Engineer: The target is a leucine-rich repeat-containing protein from Peptostreptococcus.

Target sequence: MFVDFECENLKKAIIKNYKEKIDPNFDGVEVTPEMMEKFDLLDLNESDISSLKGIEYAKNLRHLYMAFNSINNIEPLKACQNLEKLDFHGNDVVDIWPLEGLRRLEFLNIANNRITDVMALNDIANIDAINIKGNTIENQLPLRHIRFVKK

Starting minibinder sequence: MLTAEERLEIFEEIAEEADDENEEEARRQLREIIESAPPEARPRMLKIFVALFGDEDNEEDRPYYEEFRRYR

Modelled complex:
Amino acid sequence: MFVDFECENLKKAIIKNYKEKIDPNFDGVEVTPEMMEKFDLLDLNESDISSLKGIEYAKNLRHLYMAFNSINNIEPLKACQNLEKLDFHGNDVVDIWPLEGLRRLEFLNIANNRITDVMALNDIANIDAINIKGNTIENQLPLRHIRFVKK
Amino acid sequence: MLTAEERLEIFEEIAEEADDENEEEARRQLREIIESAPPEARPRMLKIFVALFGDEDNEEDRPYYEEFRRYR
Repeated sequence: MFVDFECENLKKAIIKNYKEKIDPNFDGVEVTPEMMEKFDLLDLNESDISSLKGIEYAKNLRHLYMAFNSINNIEPLKACQNLEKLDFHGNDVVDIWPLEGLRRLEFLNIANNRITDVMALNDIANIDAINIKGNTIENQLPLRHIRFVKK
Repeated sequence: MLTAEERLEIFEEIAEEADDENEEEARRQLREIIESAPPEARPRMLKIFVALFGDEDNEEDRPYYEEFRRYR
């Protein structure tokens, strides 16, 4: 019935977004899967988030901003197949293979993480703007189709 | 007088040619073009601008980051 968030700060940020964007009169403390499905945009910047568990229910999410948190595992984003704009710069991510198959991505900011392998992006043809600054990318050939690349 | 498409083409050319040596001038030129841009061109200009500069803690650019995030 209720989404089980591992990170309490994520749950708080979700409820804040829900009140601001969907129902200003919401006064609850629990989040349902149906509530998560209503989000097309989540602003989670600077929210002291350490785990994304629970975000996999946001199946209709198109825009996700999570800059300046302490995220190291983005596996839950594999379920967010409608993502068009994704920003998690200033986190602790190493593995971006969960982004493979997110074919709607157009904008990606992964700056200032710990990423060395970007092969997951090789077949995401819609990305035309990306920021990879502040990582140690070993092979940039997977980015050759991307028009605007910040290094 | 330039059309929205012509303005976007100039914007994109400057963005593609930006590098470490001309970064500050490119940033200034891109901001100037955004400020005068017609509404239909702004979302794409902001997407590119934020990709290029949105990892920095730069007070002059913050209004552009905020506007970018408001587009649905």

Analyst: All structures and effects on binding here are computed predictions, not laboratory measurements.

Engineer: Does the binder's p.Leu52Val mutant hold onto the target as well as the starting design?

Analyst: No, it is predicted to hold on far less well, so the starting design remains the parent. Leu52, in helix 3, only grazes target Asn131 and Lys150. Valine packs against target Phe148 and Lys150 and adds a backbone hydrogen bond to the latter. However, binder Asp55 loses its hydrogen bond to target Asn131, and binder Arg69 its salt bridge to target Asp43. Those losses may outweigh the local gain.

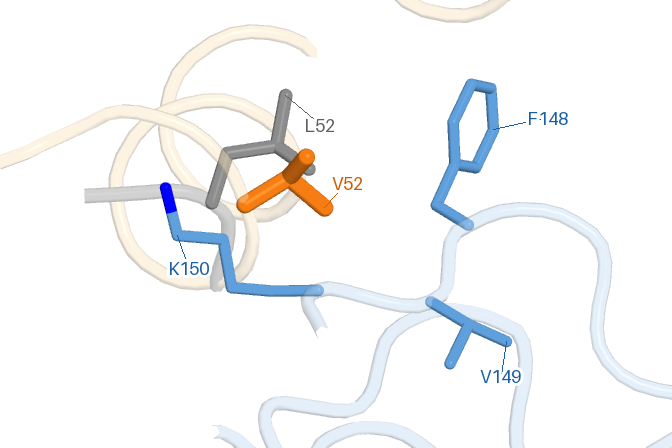
The p.Leu52Val change beside target Phe148, Val149 and Lys150, with the old side chain gray, the new one orange and target residues blue. These views use one predicted model apiece and draw its polar contacts as dashes; only those that persist from model to model count as bonds in the text.

Engineer: Do p.Glu12Asn, p.Ala15Tyr and p.Asp55Val together leave binding unchanged?

Analyst: No, predicted binding drops sharply. In the parent's helix 1, Glu12 pairs with target Arg147 and Ala15 rests on target Phe148, while the loop's Asp55 bonds to target Asn131. The mutant cannot be placed reliably. Lost polar partners or crowding by tyrosine could be responsible.

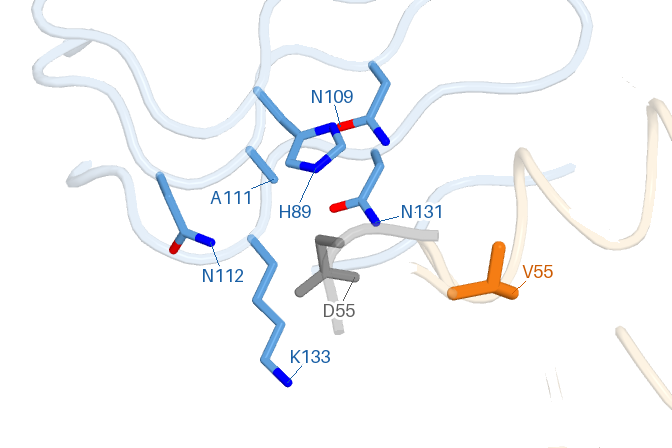
The p.Asp55Val change, overlaid on the parent's pose near target Ala111, Asn131 and Lys133.

Engineer: Tell me whether the mutant with p.Glu23Lys, p.Phe68Asp and p.Arg69Tyr gains or loses affinity.

Analyst: It loses much of its predicted affinity, and its position is uncertain. The changes remove the charges that pair binder Glu23 with target Lys150 and binder Arg69 with target Asp43. They also put an acid where the parent's Phe68, in helix 4, nestles against target Tyr65, Lys85 and Phe107. Any of these could hurt.

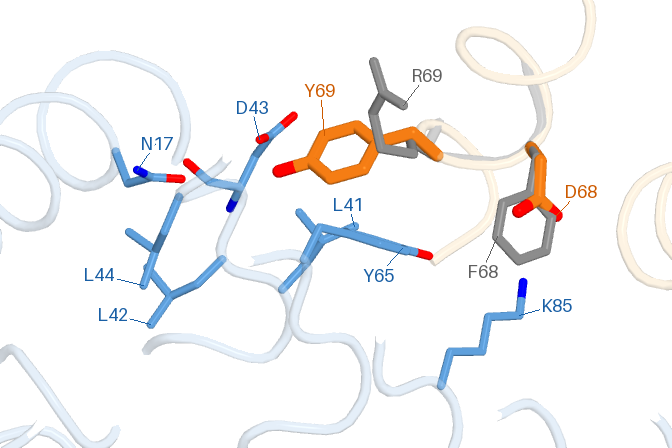
The p.Arg69Tyr and p.Phe68Asp changes, overlaid on the parent's pose near target Asp43, Tyr65 and Lys85.

Engineer: Are p.Glu12Ile, p.Glu16Asp and p.Arg44Asp a gain-of-affinity combination?

Analyst: No, they greatly reduce modelled affinity, and no dependable arrangement emerges. Both parent glutamates form salt bridges with target Arg147, while binder Arg44 pairs with target Asp128. Aspartate at 44 would remove a like charge near Arg147 but might repel Asp128, just as helix 1 loses one acid and shortens another.

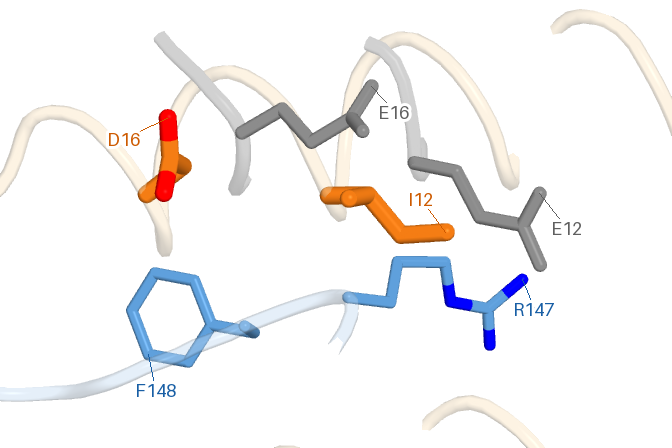
The p.Glu12Ile and p.Glu16Asp changes beside target Arg147 and Phe148.

Engineer: Sort p.Glu16Trp into one of three bins: stronger binder, weaker binder, or no change.

Analyst: Weaker binder, by a large predicted margin. Glu16 lies against target Arg147 and Phe148 and pairs with the arginine's charge, whereas tryptophan hardly reaches either. Binder Leu52 and Glu56 gain packing, but Asp55 loses its hydrogen bond to target Asn131. The bulky ring probably fits this site poorly.

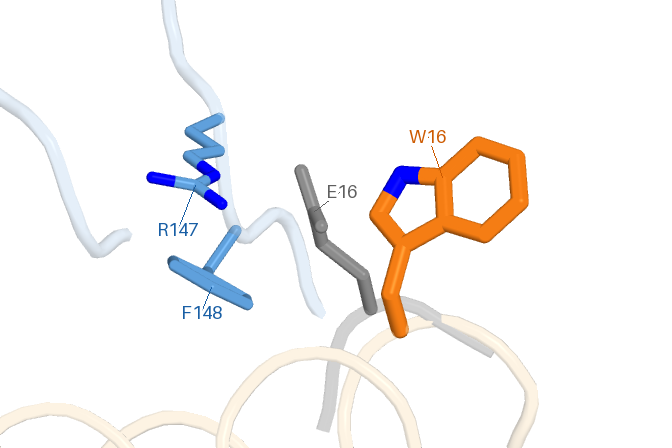
The p.Glu16Trp change beside target Arg147 and Phe148.

Engineer: Does the p.Val50Tyr mutant hold on as well as the parent?

Analyst: No, it is expected to hold on less well. Val50, in helix 3, sits against target Phe107. Tyrosine keeps that contact and hydrogen-bonds to target Asp87, but binder Arg69 loses its salt bridge to target Asp43. Accommodating the larger ring may shift the binder.

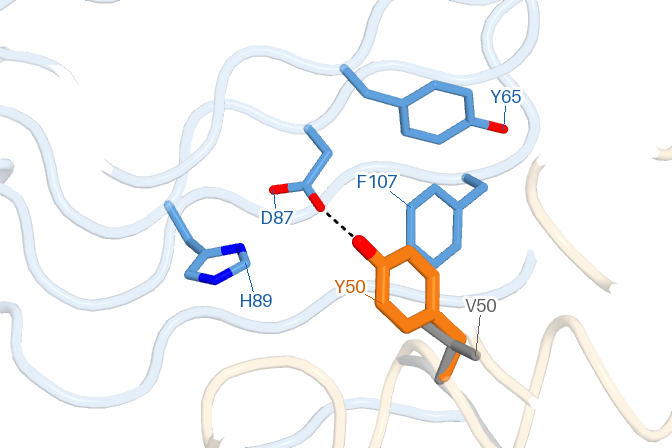
The p.Val50Tyr change among target Tyr65, Asp87, His89 and Phe107.

Engineer: Does p.Phe68Tyr leave binding unchanged?

Analyst: No, computed binding falls steeply. The binder's phenylalanine fits against target Tyr65, Lys85 and Phe107, and one added hydroxyl leaves the mutant without a trustworthy placement. The site plausibly lacks room or a hydrogen-bond partner for that group.

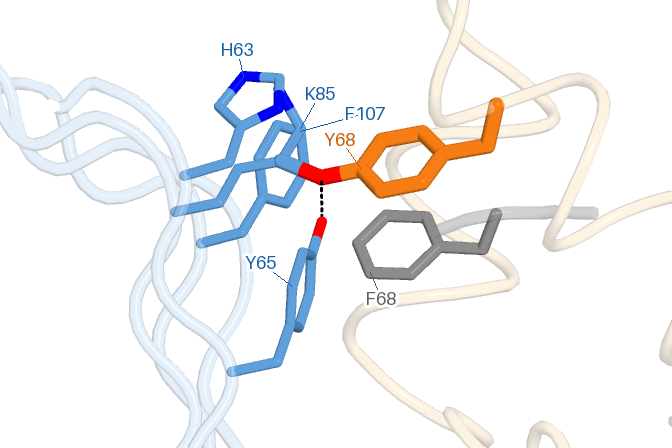
The p.Phe68Tyr change among target His63, Tyr65, Lys85 and Phe107.

Engineer: Tell me whether combining p.Glu16Leu, p.Lys47Met and p.Gly54Ala gains or loses affinity.

Analyst: It gains predicted affinity, and this mutant becomes the parent. Leu16 gives up the salt bridge but still packs against target Arg147 and Phe148. In helix 3, Met47 loses lysine's bridges to target Glu106 and Asp128 and lies against Phe107 and Asp128. Loop residue Ala54 loses glycine's backbone hydrogen bond to target His89 and has no lasting contact.

Elsewhere, binder Leu52 settles onto target Phe148, Val149 and Lys150, although binder Glu12 loses some packing and Asp55 its hydrogen bond. Better nonpolar packing may outweigh the lost polar contacts, but no single change can take the credit.

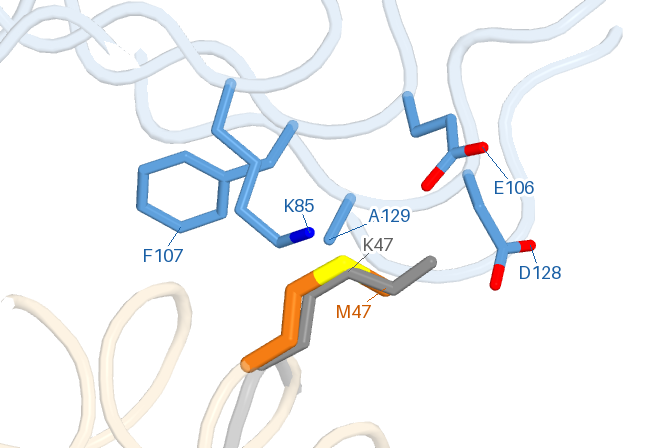
The p.Lys47Met change beside target Glu106, Phe107 and Asp128.

Engineer: Do p.Ala51Leu, p.Glu56Phe and p.Arg72Tyr make a gain-of-affinity mutant?

Analyst: No, predicted affinity is far below the new parent's. Leu51 extends alanine's contact with target Phe107 to Asn109, Ala129, Ile130 and Asn131. Phe56 keeps contact with target Phe68 but loses glutamate's hydrogen bond to target His89. At the binder's end, Tyr72 makes different backbone bonds and gives up the salt bridge to target Asp40. Binder Val50 and Leu52 also lose packing, so the added bulk may displace useful contacts.

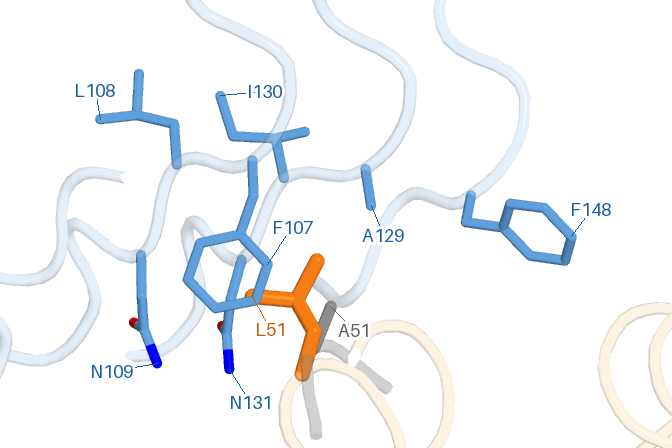
The p.Ala51Leu change among target Phe107, Asn109, Ala129, Ile130 and Asn131.

Engineer: Is binding unchanged with p.Glu56Asp, p.Phe68Tyr and p.Arg70Phe?

Analyst: No, modelled binding goes down a long way. The shorter Asp56 loses the bond to target His89, and Tyr68 keeps target Tyr65 and Lys85 but leaves Phe107. Binder Arg70 only brushes target Leu41, and phenylalanine there finds no steady partner. Tyr68 is a likely contributor, given how it fares alone.

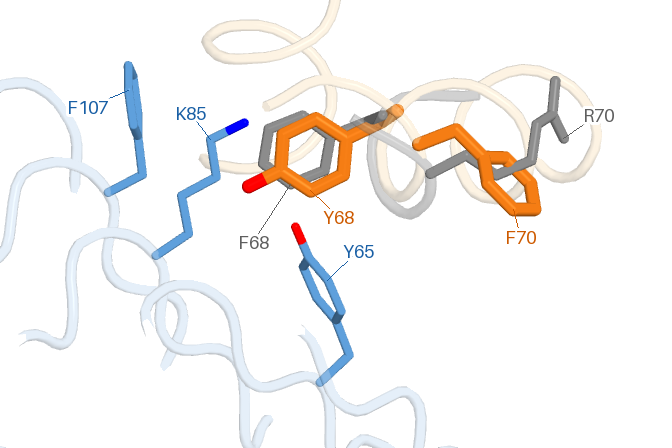
The p.Phe68Tyr and p.Arg70Phe changes with target Tyr65, Lys85 and Phe107.

Engineer: Does the p.Leu52Asp mutant keep the parent's grip?

Analyst: No, its predicted grip is far weaker, with no reliable bound arrangement. The parent's Leu52 covers target Phe148, Val149 and Lys150. Aspartate is shorter and costly to pull out of water, so it probably cannot replace that packing, even with a lysine nearby.

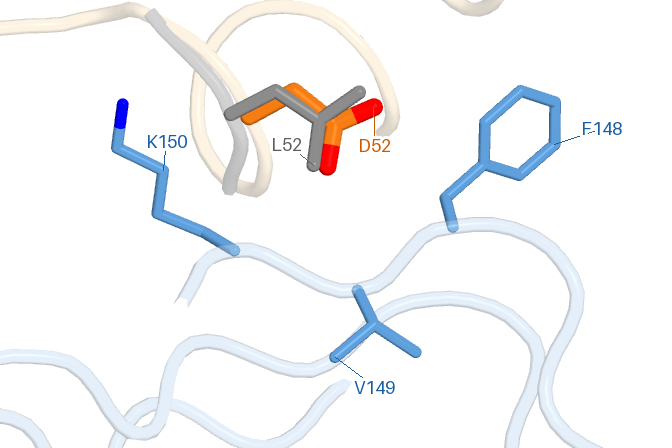
The p.Leu52Asp change, overlaid on the parent's pose beside target Phe148, Val149 and Lys150.

Engineer: Do p.Leu52Arg, p.Arg69Ile and p.Arg72Trp leave binding as it is?

Analyst: No, expected binding drops greatly. Arg52 scarcely meets the patch that leucine covers. Ile69 retains only target Tyr65, losing the bridge to Asp43, and Trp72 makes backbone bonds to target His63 and Tyr65 but cannot pair with Asp40. Lost packing and lost charge pairing may both matter.

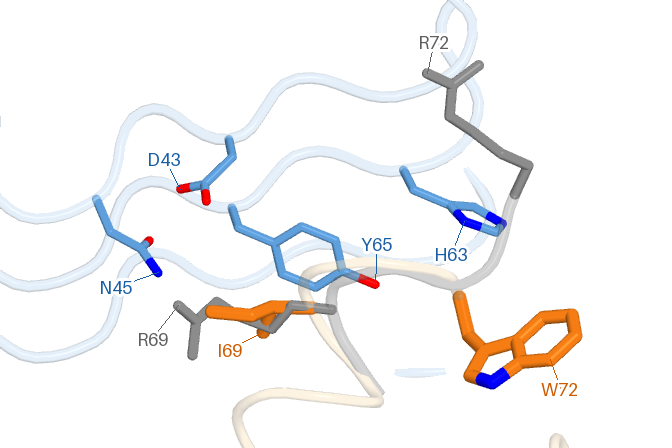
The p.Arg72Trp and p.Arg69Ile changes near target Asp43, His63 and Tyr65, with the parent overlaid on the mutant's pose.

Engineer: Tell me whether affinity rises or falls with p.Glu23Tyr, p.Val50Leu and p.Glu56Met.

Analyst: It is predicted to fall heavily. Tyr23, in helix 2, forfeits the salt bridge to target Lys150, and Leu50 slips off target Phe107. Met56 touches target Glu46, Phe68 and His89 but lacks glutamate's hydrogen bond to the histidine. Each change removes an interaction, and their effects cannot be separated.

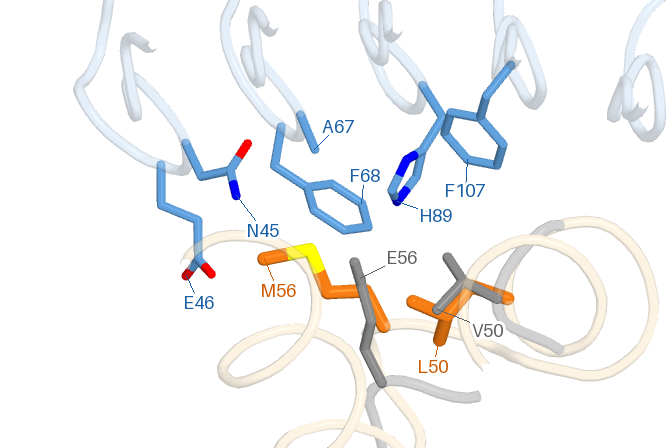
The p.Glu56Met and p.Val50Leu changes with target Glu46, Phe68, His89 and Phe107.

Engineer: Are p.Leu16Glu, p.Met47Leu and p.Leu52Val a gain-of-affinity set?

Analyst: No, they reduce computed affinity. Glu16 recovers its salt bridge with target Arg147. However, Leu47 keeps target Phe107 while losing Asp128, and Val52 keeps target Phe148 while losing Val149 and Lys150. The restored charge pair seems unable to offset the shorter reach of those side chains.

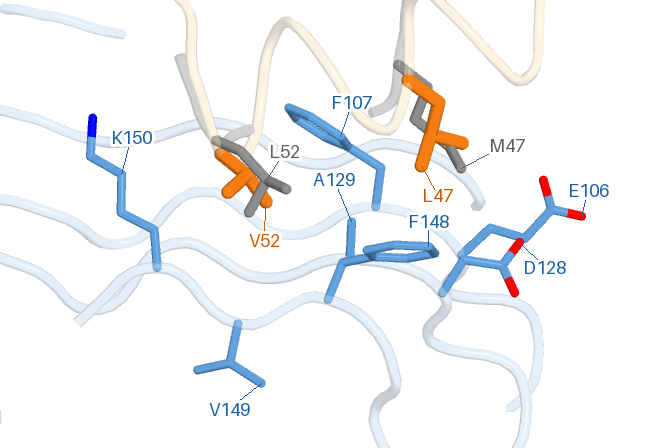
The p.Met47Leu and p.Leu52Val changes with target Phe107, Asp128, Phe148, Val149 and Lys150.

Engineer: Which bin takes p.Tyr71Gln: stronger binder, weaker binder, or no change?

Analyst: Stronger binder, by prediction, so it becomes the parent. Near the binder's end, both tyrosine and glutamine make a backbone hydrogen bond to target His63. The contacts do not explain the gain.

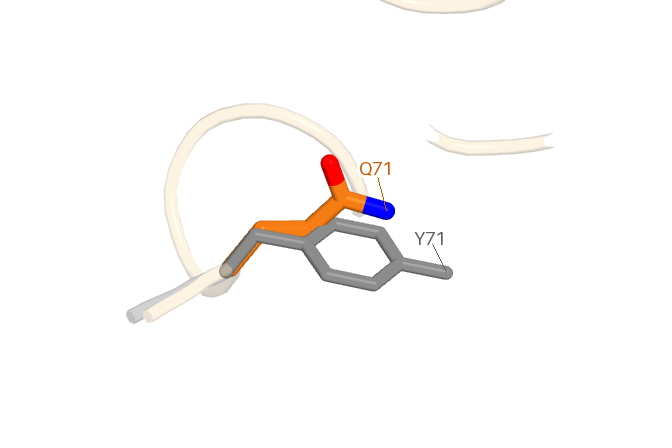
The p.Tyr71Gln change, with no target residue near enough to be drawn.

Engineer: Does the p.Val50Ala mutant still hold on as well?

Analyst: Yes, about as well in the prediction, and the parent keeps valine. Alanine still meets target Phe107, and binder Ala15 gains contact with target Phe148. A small side chain appears sufficient here.

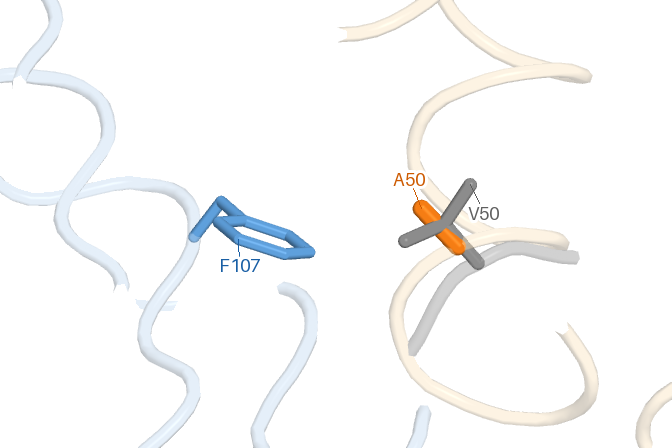
The p.Val50Ala change beside target Phe107.

Engineer: Which design is best overall?

Analyst: The one carrying p.Glu16Leu, p.Lys47Met, p.Gly54Ala and p.Tyr71Gln. It is predicted to bind far better than the start, with a confidently modelled interface.

Final sequence: MLTAEERLEIFEEIALEADDENEEEARRQLREIIESAPPEARPRMLMIFVALFADEDNEEDRPYYEEFRRQR

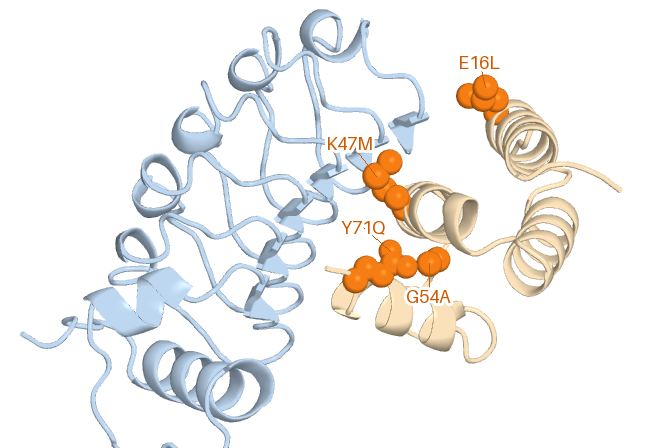
The final complex, with the target pale blue, the binder pale orange and side chains that differ from the start as orange spheres.

Engineer: What does this target want from a binder?

Analyst: The predictions favor well-fitted nonpolar packing around two target phenylalanines. Binder Leu16, Ile48 and Leu52 cover target Phe148, while binder Met47, Val50, Ala51 and Phe68 gather around target Phe107. On the binder, position 52 does best with leucine, 68 with phenylalanine, and 50 with valine or alanine.

Around that packing, the favored design keeps salt bridges from binder Glu12, Glu23, Arg44, Arg69 and Arg72 to target Arg147, Lys150, Asp128, Asp43 and Asp40, respectively, and a hydrogen bond from binder Glu56 to target His89. Those binder positions change only in combinations, so their individual worth is uncertain. Glutamine is preferred to tyrosine at binder position 71.

The predictions argue against large rings at binder positions 16 and 50, a charged or shorter side chain at 52, and an added hydroxyl at 68. They also discourage extra local contacts that come at the cost of established ones elsewhere.